Edits to a minibinder against Hcp

The target was Hcp, the tube protein of the bacterial type VI secretion system.

Target sequence: MAIYLKFDKEIKGEVTAEGFEGQVEVGSLQWGVGIGVSSPTGSANREASIPSFSEVVVTKSTDIASTPLFKETCGRENFKTVTISFTTTAKGNSNLVFLEIKLENVIISGYSMSSGGDGRPSESLSLNYTKITMKYMLDEKGTLAAKAPEVAWDLATNKA

Starting binder sequence: GGSSSSEEDEEERRRRERRRQREAFQEFIDEMLRRAERVQRLMDDDSDKRQAQQLGDWIAETLRLLIRFMAAAQ

Predicted complex (target, then binder):
Amino acid sequence: MAIYLKFDKEIKGEVTAEGFEGQVEVGSLQWGVGIGVSSPTGSANREASIPSFSEVVVTKSTDIASTPLFKETCGRENFKTVTISFTTTAKGNSNLVFLEIKLENVIISGYSMSSGGDGRPSESLSLNYTKITMKYMLDEKGTLAAKAPEVAWDLATNKA
Amino acid sequence: GGSSSSEEDEEERRRRERRRQREAFQEFIDEMLRRAERVQRLMDDDSDKRQAQQLGDWIAETLRLLIRFMAAAQ
């Protein structure tokens, strides 16, 4: 399984897979949702508040996209979209996207690098966004869905 | 006209919208997990199957948490 990032601004990566040429490959993705409990310390009354969505954190090996991504972090430039494609090699060596995550109004909020001395350094990239959309691309037969199921959440309006 | 029944109608609309949002999330979870089972059979590599299963379970758990919190917040 390979995970690719595509930015609405051209950030050139090293991916050569057909259909994903020049995208950025990442090794893992971290994301979650929590609810902040908003009450004074010592209060007996606790109420659920608006959901807190974590930033999307991805890890990657250092590649040709590292320098421009670092510059975008320092400049705090907005990307209109960042698309994350989860791909698999099916029988017959085709690359199929089975899950697509689209982030909108994205700022790179953090960038770090770590090296263990064996191969390329590992990098961590934090993506702050205002809207997340998840789309499952394949139908129950494992073919491209004519209408893919999707779900979205807009953090700026707290609407689906 | 601005009446108390108009405010009750608006509150009812918000309740229906919140319920539809939770249902849409649940439907997505169910559909994703069902399709993911079929997609995993197409994968050539057992490591890819495990990673795809872990990803699906993780997304489902995260969205279930969201659904539960939305229900508690009303």
């Amino acid at each position: 399984m390979a995970i690719y990032l595509k930015f609405d601004k051209e950030i050139k990566g090293e991916v050569t897979a057909e259909g994903f040429e020049g995208q950025v490959e990442v090794g893992s993705l971290q994301w979650g949702v929590g609810i902040g409990v908003s009450s004074p310390t010592g209060s007996a009354n606790r109420e659920a508040s608006i959901p807190s969505f974590s930033e999307v954190v991805v890890t990657k090996s250092t590649d040709i996209a590292s320098t421009p991504l670092f510059k975008e972090t320092c400049g705090r430039e907005n990307f209109k979209t960042v698309t994350i494609s989860f791909t698999t090699t099916a029988k017959g060596n085709s690359n199929l996207v089975f899950l697509e995550i689209k982030l909108e109004n994205v700022i790179i909020s953090g960038y770090s690098m770590s090296s263990g001395g064996d191969g390329r350094p590992s990098e961590s990239l934090s993506l702050n966004y205002t809207k997340i959309t998840m789309k499952y691309m394949l139908d129950e037969k494992g073919t491209l869905a004519a209408k893919a199921p999707e779900v979205a959440w807009d953090l700026a309006t707290n609407k689906a | 006209g601005g009446s108390s029944s108009s405010e009750e109608d608006e509150e009812e609309r918000r309740r229906r919208e919140r319920r539809r949002q939770r249902e849409a999330f649940q439907e997505f979870i169910d559909e994703m997990l069902r399709r993911a089972e079929r997609v995993q059979r197409l994968m050539d590599d057992d490591s890819d199957k495990r990673q795809a299963q872990q990803l699906g379970d993780w997304i489902a758990e995260t969205l279930r948490l969201l659904i539960r919190f939305m229900a508690a917040a009303q």

Every structure and binding effect described here was predicted by computation, not measured.

The first design made the binder edits E31->F, L42->V, D44->N and F69->Y, which decreased binding according to the structural model. Originally, E31 lay against target P149, D44 against target A90 and K91, and F69 against target I35, while L42 only grazed the surface. The variant could not be placed reliably, leaving the cause open. The starting binder remained the parent sequence, meaning the best so far and the base for further edits.

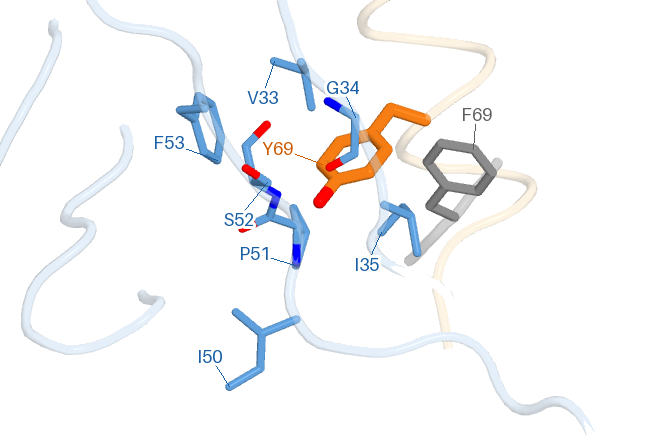
F69->Y near target I35, P51 and F53, overlaid on the parent's pose, with the old side chain gray, the new one orange and target residues blue. These views use one predicted model apiece and draw its polar contacts as dashes; the text counts only contacts that most of the models share.

With F69->I alone, predicted affinity decreased. The pose was uncertain, but a shorter, branched side chain may have covered target I35 less well than the aromatic ring.

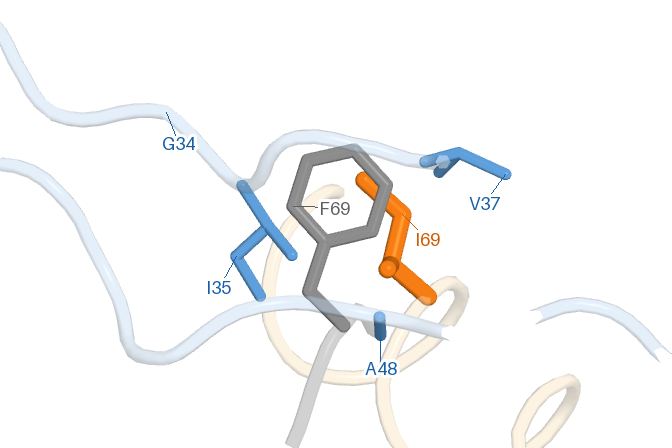
F69->I near target G34, I35 and V37.

Given V39->R, modelled binding dropped. V39, in the binder's first helix, had nestled among target F98, Y136 and L138. No dependable pose emerged, though a long, charged side chain was plausibly a poor match for that hydrophobic patch.

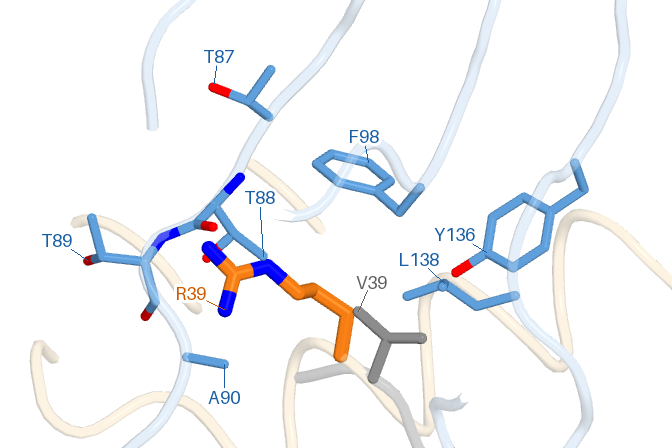
V39->R near target F98, Y136 and L138, overlaid on the parent's pose.

The design with D44->E, L55->V and I59->Y was predicted to bind less strongly than the parent sequence. In the second helix, L55 had touched target F86, F98 and L99, and I59 target L99 and M134. Shrinking one and enlarging the other may have spoiled the fit, but the pose was unresolved and the loop edit at 44 could also have contributed.

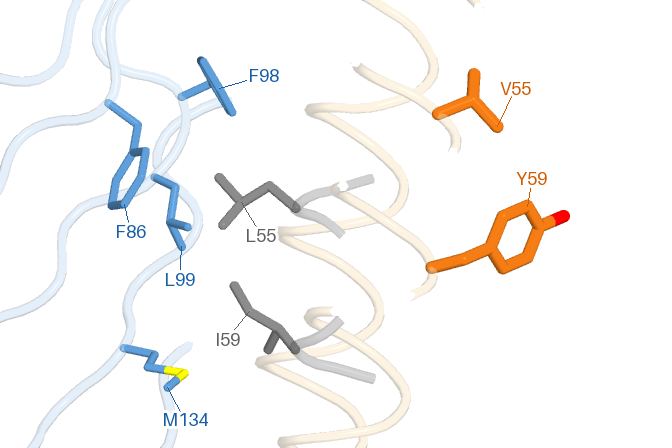
L55->V and I59->Y near target F86, F98, L99 and M134, overlaid on the parent's pose.

In the model, M32->L, L42->Y, D48->M and L66->F together decreased binding. M32 had rested on target Y136, L66 on target V33, P51 and F53, and D48 had hydrogen-bonded to the backbone of target M1. Methionine could not be expected to replace that bond, although without a reliable pose no edit could be singled out.

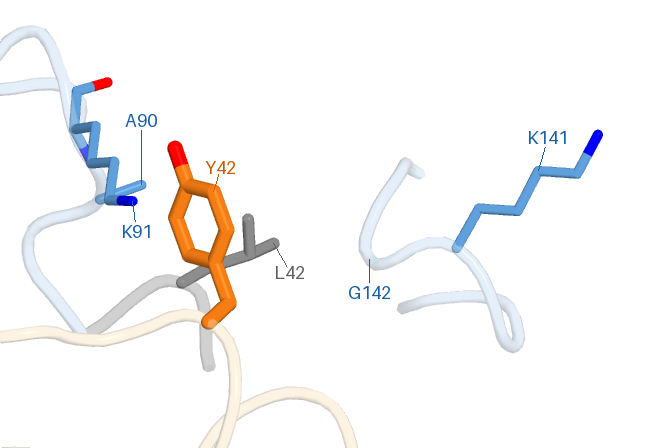
L42->Y near target A90, K91 and K141, overlaid on the parent's pose.

The A52->M variant's predicted affinity increased. Alanine had touched only target F98, whereas methionine also reached target T88, suggesting that its flexible, nonpolar chain filled spare room. Binder L42 gained contact with target K91 and K141, while binder V39 and M43 lost F98, and V39 also lost target Y136. This design became the parent sequence.

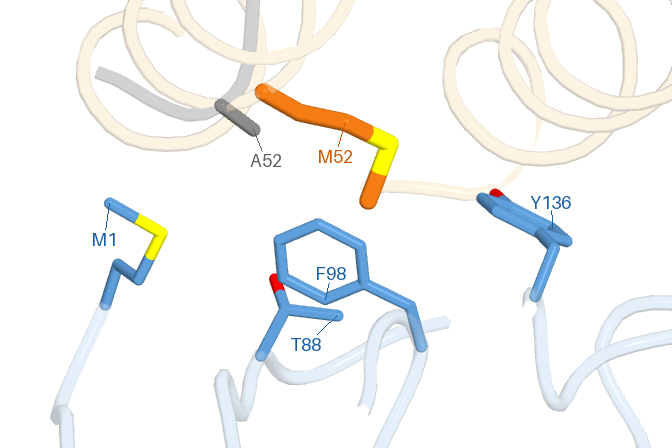
A52->M near target T88 and F98.

Computed binding fell sharply with E17->D, R35->F, A36->I and I59->Q. E17 had formed a salt bridge with target K159, A36 had touched target Y136, and R35 had hydrogen-bonded to the backbone of target L138 and K147. The pose was uncertain, but phenylalanine could not make those bonds, and glutamine put a polar group at a hydrophobic site.

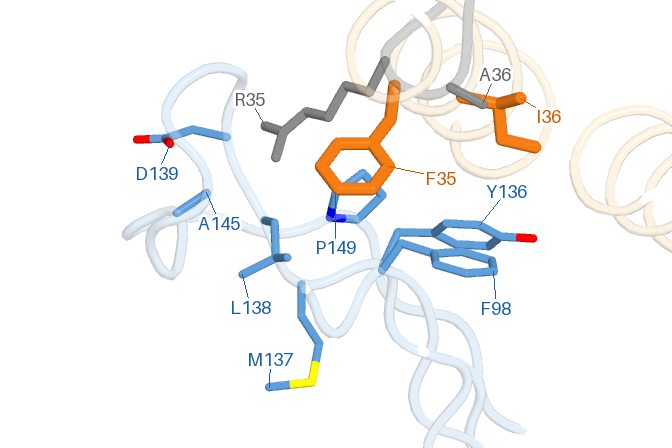
R35->F and A36->I near target Y136, L138 and P149.

The design carrying E31->M, R35->M, L55->V and A73->Y was predicted to bind far less strongly than the parent sequence. A73 had had no steady contact, and E31 had sat near the like charge of target E140. Any relief of that repulsion may have been outweighed by losing R35's hydrogen bonds or L55's reach, though no trustworthy pose was available to check.

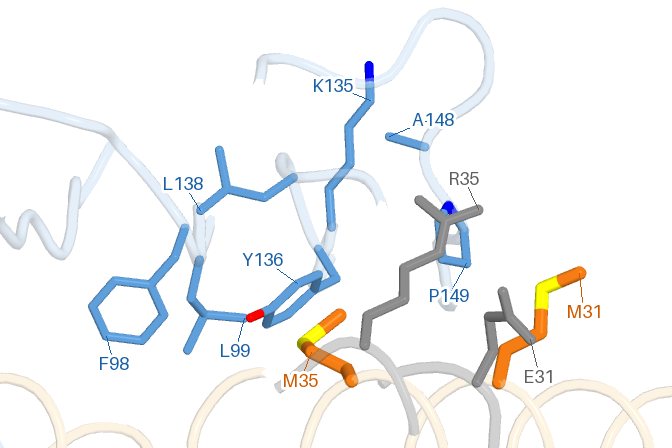
R35->M and E31->M near target Y136, L138 and P149, overlaid on the parent's pose.

According to the model, E31->R, A36->F, D48->I and L66->A greatly decreased binding. The variant's placement was unsettled. Possible causes included crowding at target Y136, loss of D48's bond to target M1, and a gap where L66 had met target V33, P51 and F53.

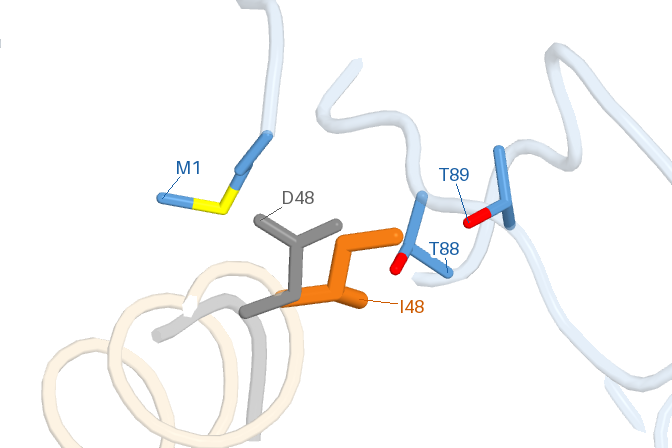
D48->I near target M1 and T88, overlaid on the parent's pose.

With L42->Y, Q51->K, M52->L and F69->V, predicted affinity decreased. Y42 kept the backbone hydrogen bond to target K91, and K51 still touched target M1. However, L52 no longer reached target T88, and V69 lost target A48 while keeping I35 and P51. Those losses may have mattered, although contacts also shifted elsewhere.

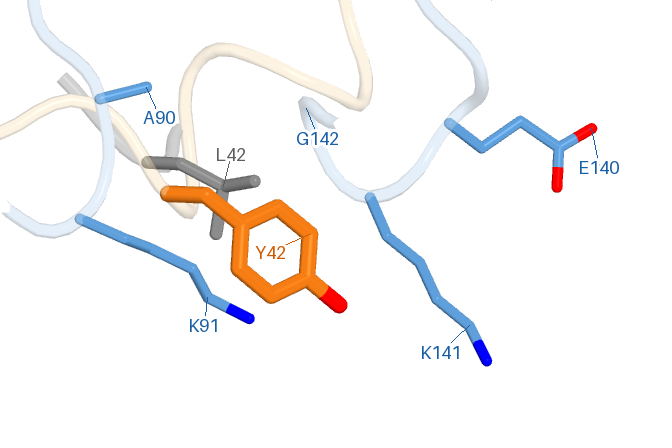
L42->Y near target A90, K91 and K141.

Given F25->Y, F28->L and M70->W, modelled binding dropped steeply. F25 had lain against target V151, W153 and A160, F28 against target M134 and P149 through V151, and M70 against W153. This largely hydrophobic surface may have suited the original shapes closely, but the variant's pose was too doubtful to tell.

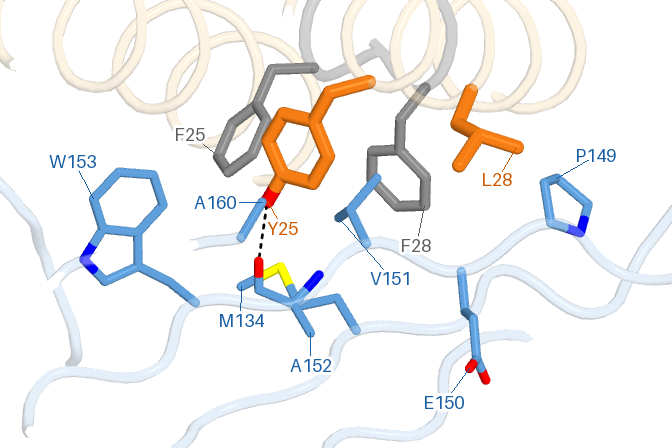
F28->L and F25->Y near target M134, P149, V151 and W153.

The R35->N design was predicted to bind far less strongly than the parent sequence. Arginine had touched target Y136, D139 and P149 besides making its backbone hydrogen bonds. Asparagine was probably too short to span these sites, though its placement remained uncertain.

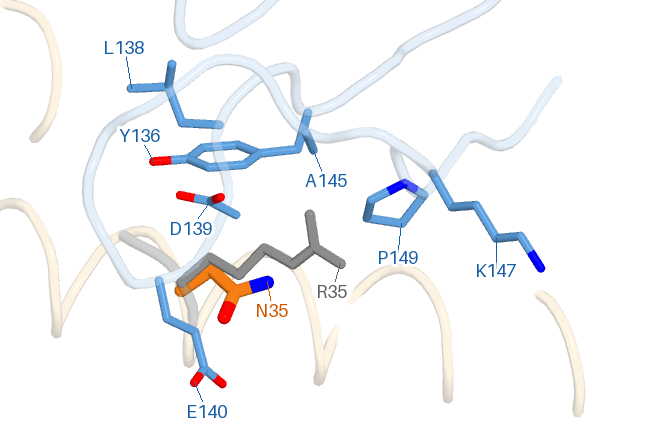
R35->N near target Y136, L138 and K147, overlaid on the parent's pose.

In the structural model, T62->S, L65->V and F69->Y increased binding. S62 kept only target W31, while V65 added target V33 and G34 to I35. Y69 traded target I35 and A48 for S49, I50, W153 and N158, kept P51, and hydrogen-bonded to N158. Its hydroxyl offered a plausible gain, but F69->Y had also been in the weaker first design and could not be credited alone. All three edits entered the parent sequence.

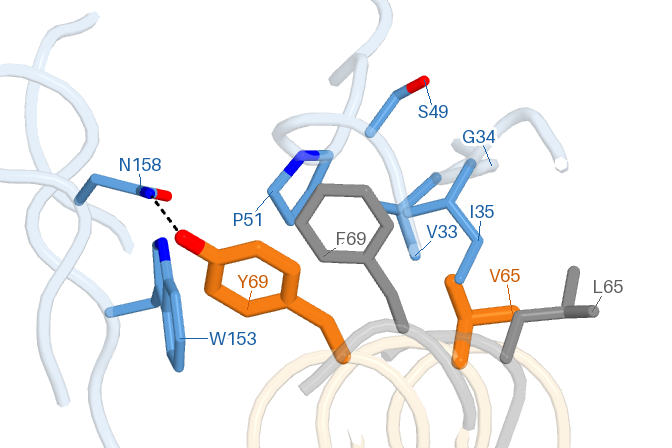
F69->Y and L65->V near target V33, I35, P51, W153 and N158.

When R35->N was made in this new parent, predicted affinity decreased greatly. N35 touched target Y136 and L138 but lost D139, P149 and the hydrogen bond to the L138 backbone. Binder E31 also left P149, and binder R34 left target E140, suggesting that this stretch of helix had loosened its hold.

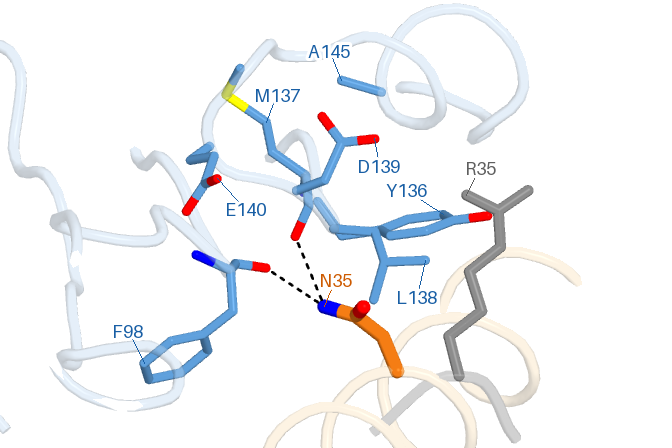
R35->N near target Y136, L138 and D139.

Computed binding dropped heavily with F25->Y, M32->H and L66->K. No reliable pose was found. All three edits added polarity at nonpolar contacts, and lysine may have been especially costly where L66 had met target P51, F53 and W153.

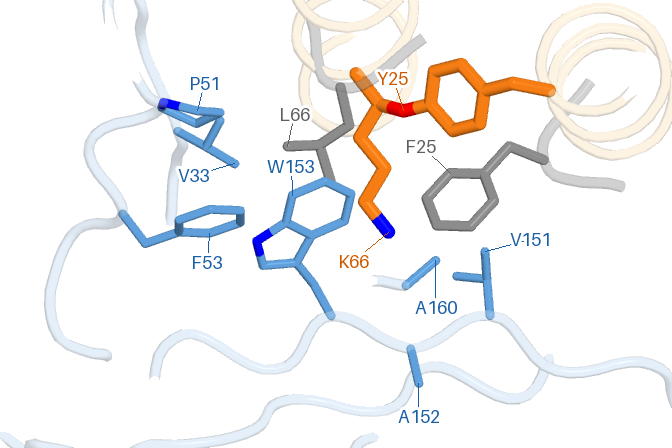
L66->K and F25->Y near target P51, F53, V151 and W153.

The design combining R35->N, D48->E, W58->N and I59->V was predicted to bind more strongly than the parent sequence. The longer E48 kept the bond to the target M1 backbone and added a hydrogen bond to target T88. The other edited sites lost contacts: N35 retained only target Y136, V59 only target M134, and N58 gave up target L29 and W31. Elsewhere, binder F28 and E31 gained Y136, and binder A36 gained target F98. Since R35->N alone had been harmful, the other edits presumably compensated, perhaps through E48, though the contacts did not fully explain the gain. All four edits were carried forward.

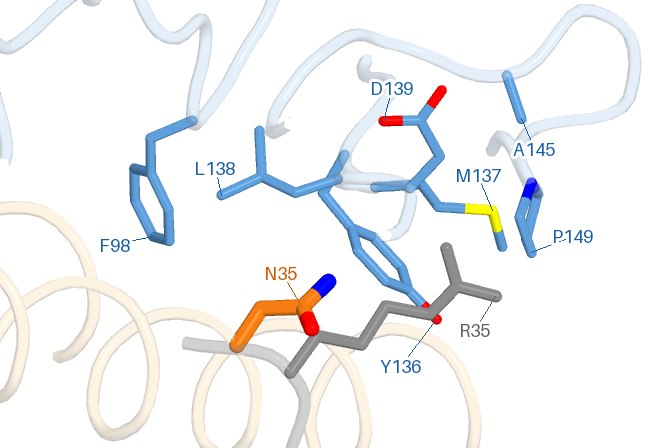
R35->N near target F98, Y136 and L138.

According to the model, R38->A left binding about the same. R38 had had no steady partner, which may explain the tolerance. A38 touched target E140, and binder R34 gained a salt bridge to it, while binder A36 lost target F98 amid other shifts. The edit was not kept.

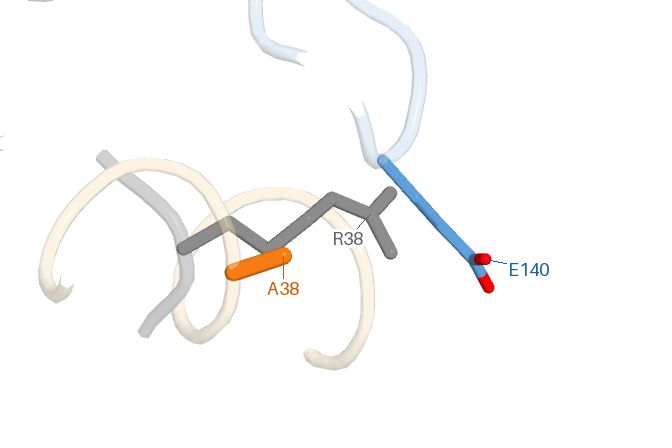
R38->A near target E140.

With D44->A, S62->W, V65->S and L66->F, predicted affinity decreased greatly. D44 had touched target K91, S62 had by then hydrogen-bonded to the backbone of target V33, and V65 and L66 had packed around V33. Larger rings at 62 and 66 may have crowded this strand, but the pose was uncertain.

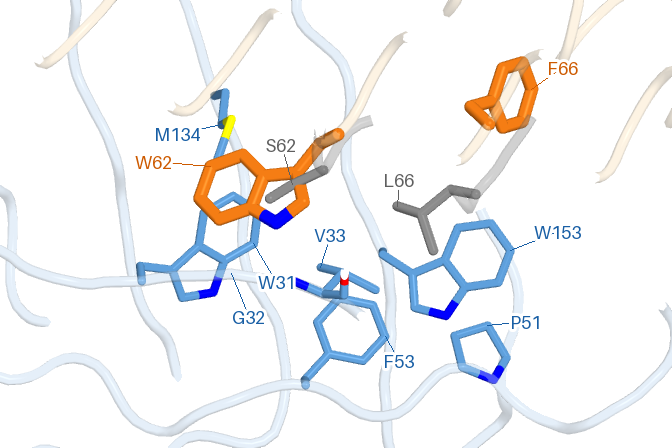
S62->W and L66->F near target W31, V33, F53 and W153, overlaid on the parent's pose.

The best design overall carried R35->N, D48->E, A52->M, W58->N, I59->V, T62->S, L65->V and F69->Y. It was predicted to bind far better than the starting binder, with a confidently modelled interface.

Final binder sequence: GGSSSSEEDEEERRRRERRRQREAFQEFIDEMLRNAERVQRLMDDDSEKRQMQQLGDNVAESLRVLIRYMAAAQ

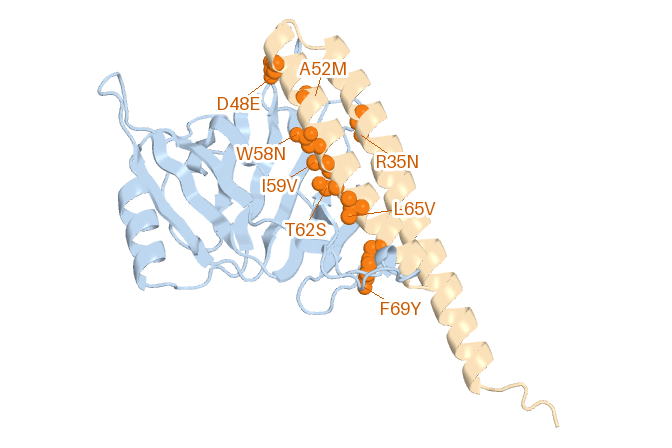
The final complex, with the target pale blue, the binder pale orange and side chains differing from the start as orange spheres.

The predictions favored a mostly hydrophobic face across both binder helices. In the first, F25 and F28 covered the target strand around V151, and M32 met target F98 and Y136. In the second, L55, V59 and L63 met the target surface around F86, L99 and M134, while V65, L66 and M70 covered the region of target V33, F53 and W153. Methionine at binder 52, reaching target T88 and F98, was the only gain isolated to one edit.

Hydrogen-bonding side chains were favored at particular binder sites, each only as part of a combination: glutamate at 48 for target M1 and T88, a small serine at 62 for target V33, and tyrosine at 69 for target N158. The predictions argued against arginine at 39, isoleucine at 69, and asparagine at 35 without its accompanying edits. Less directly, they discouraged disturbing F25, F28, L55 or L66, since every combination that did so was predicted to bind less well.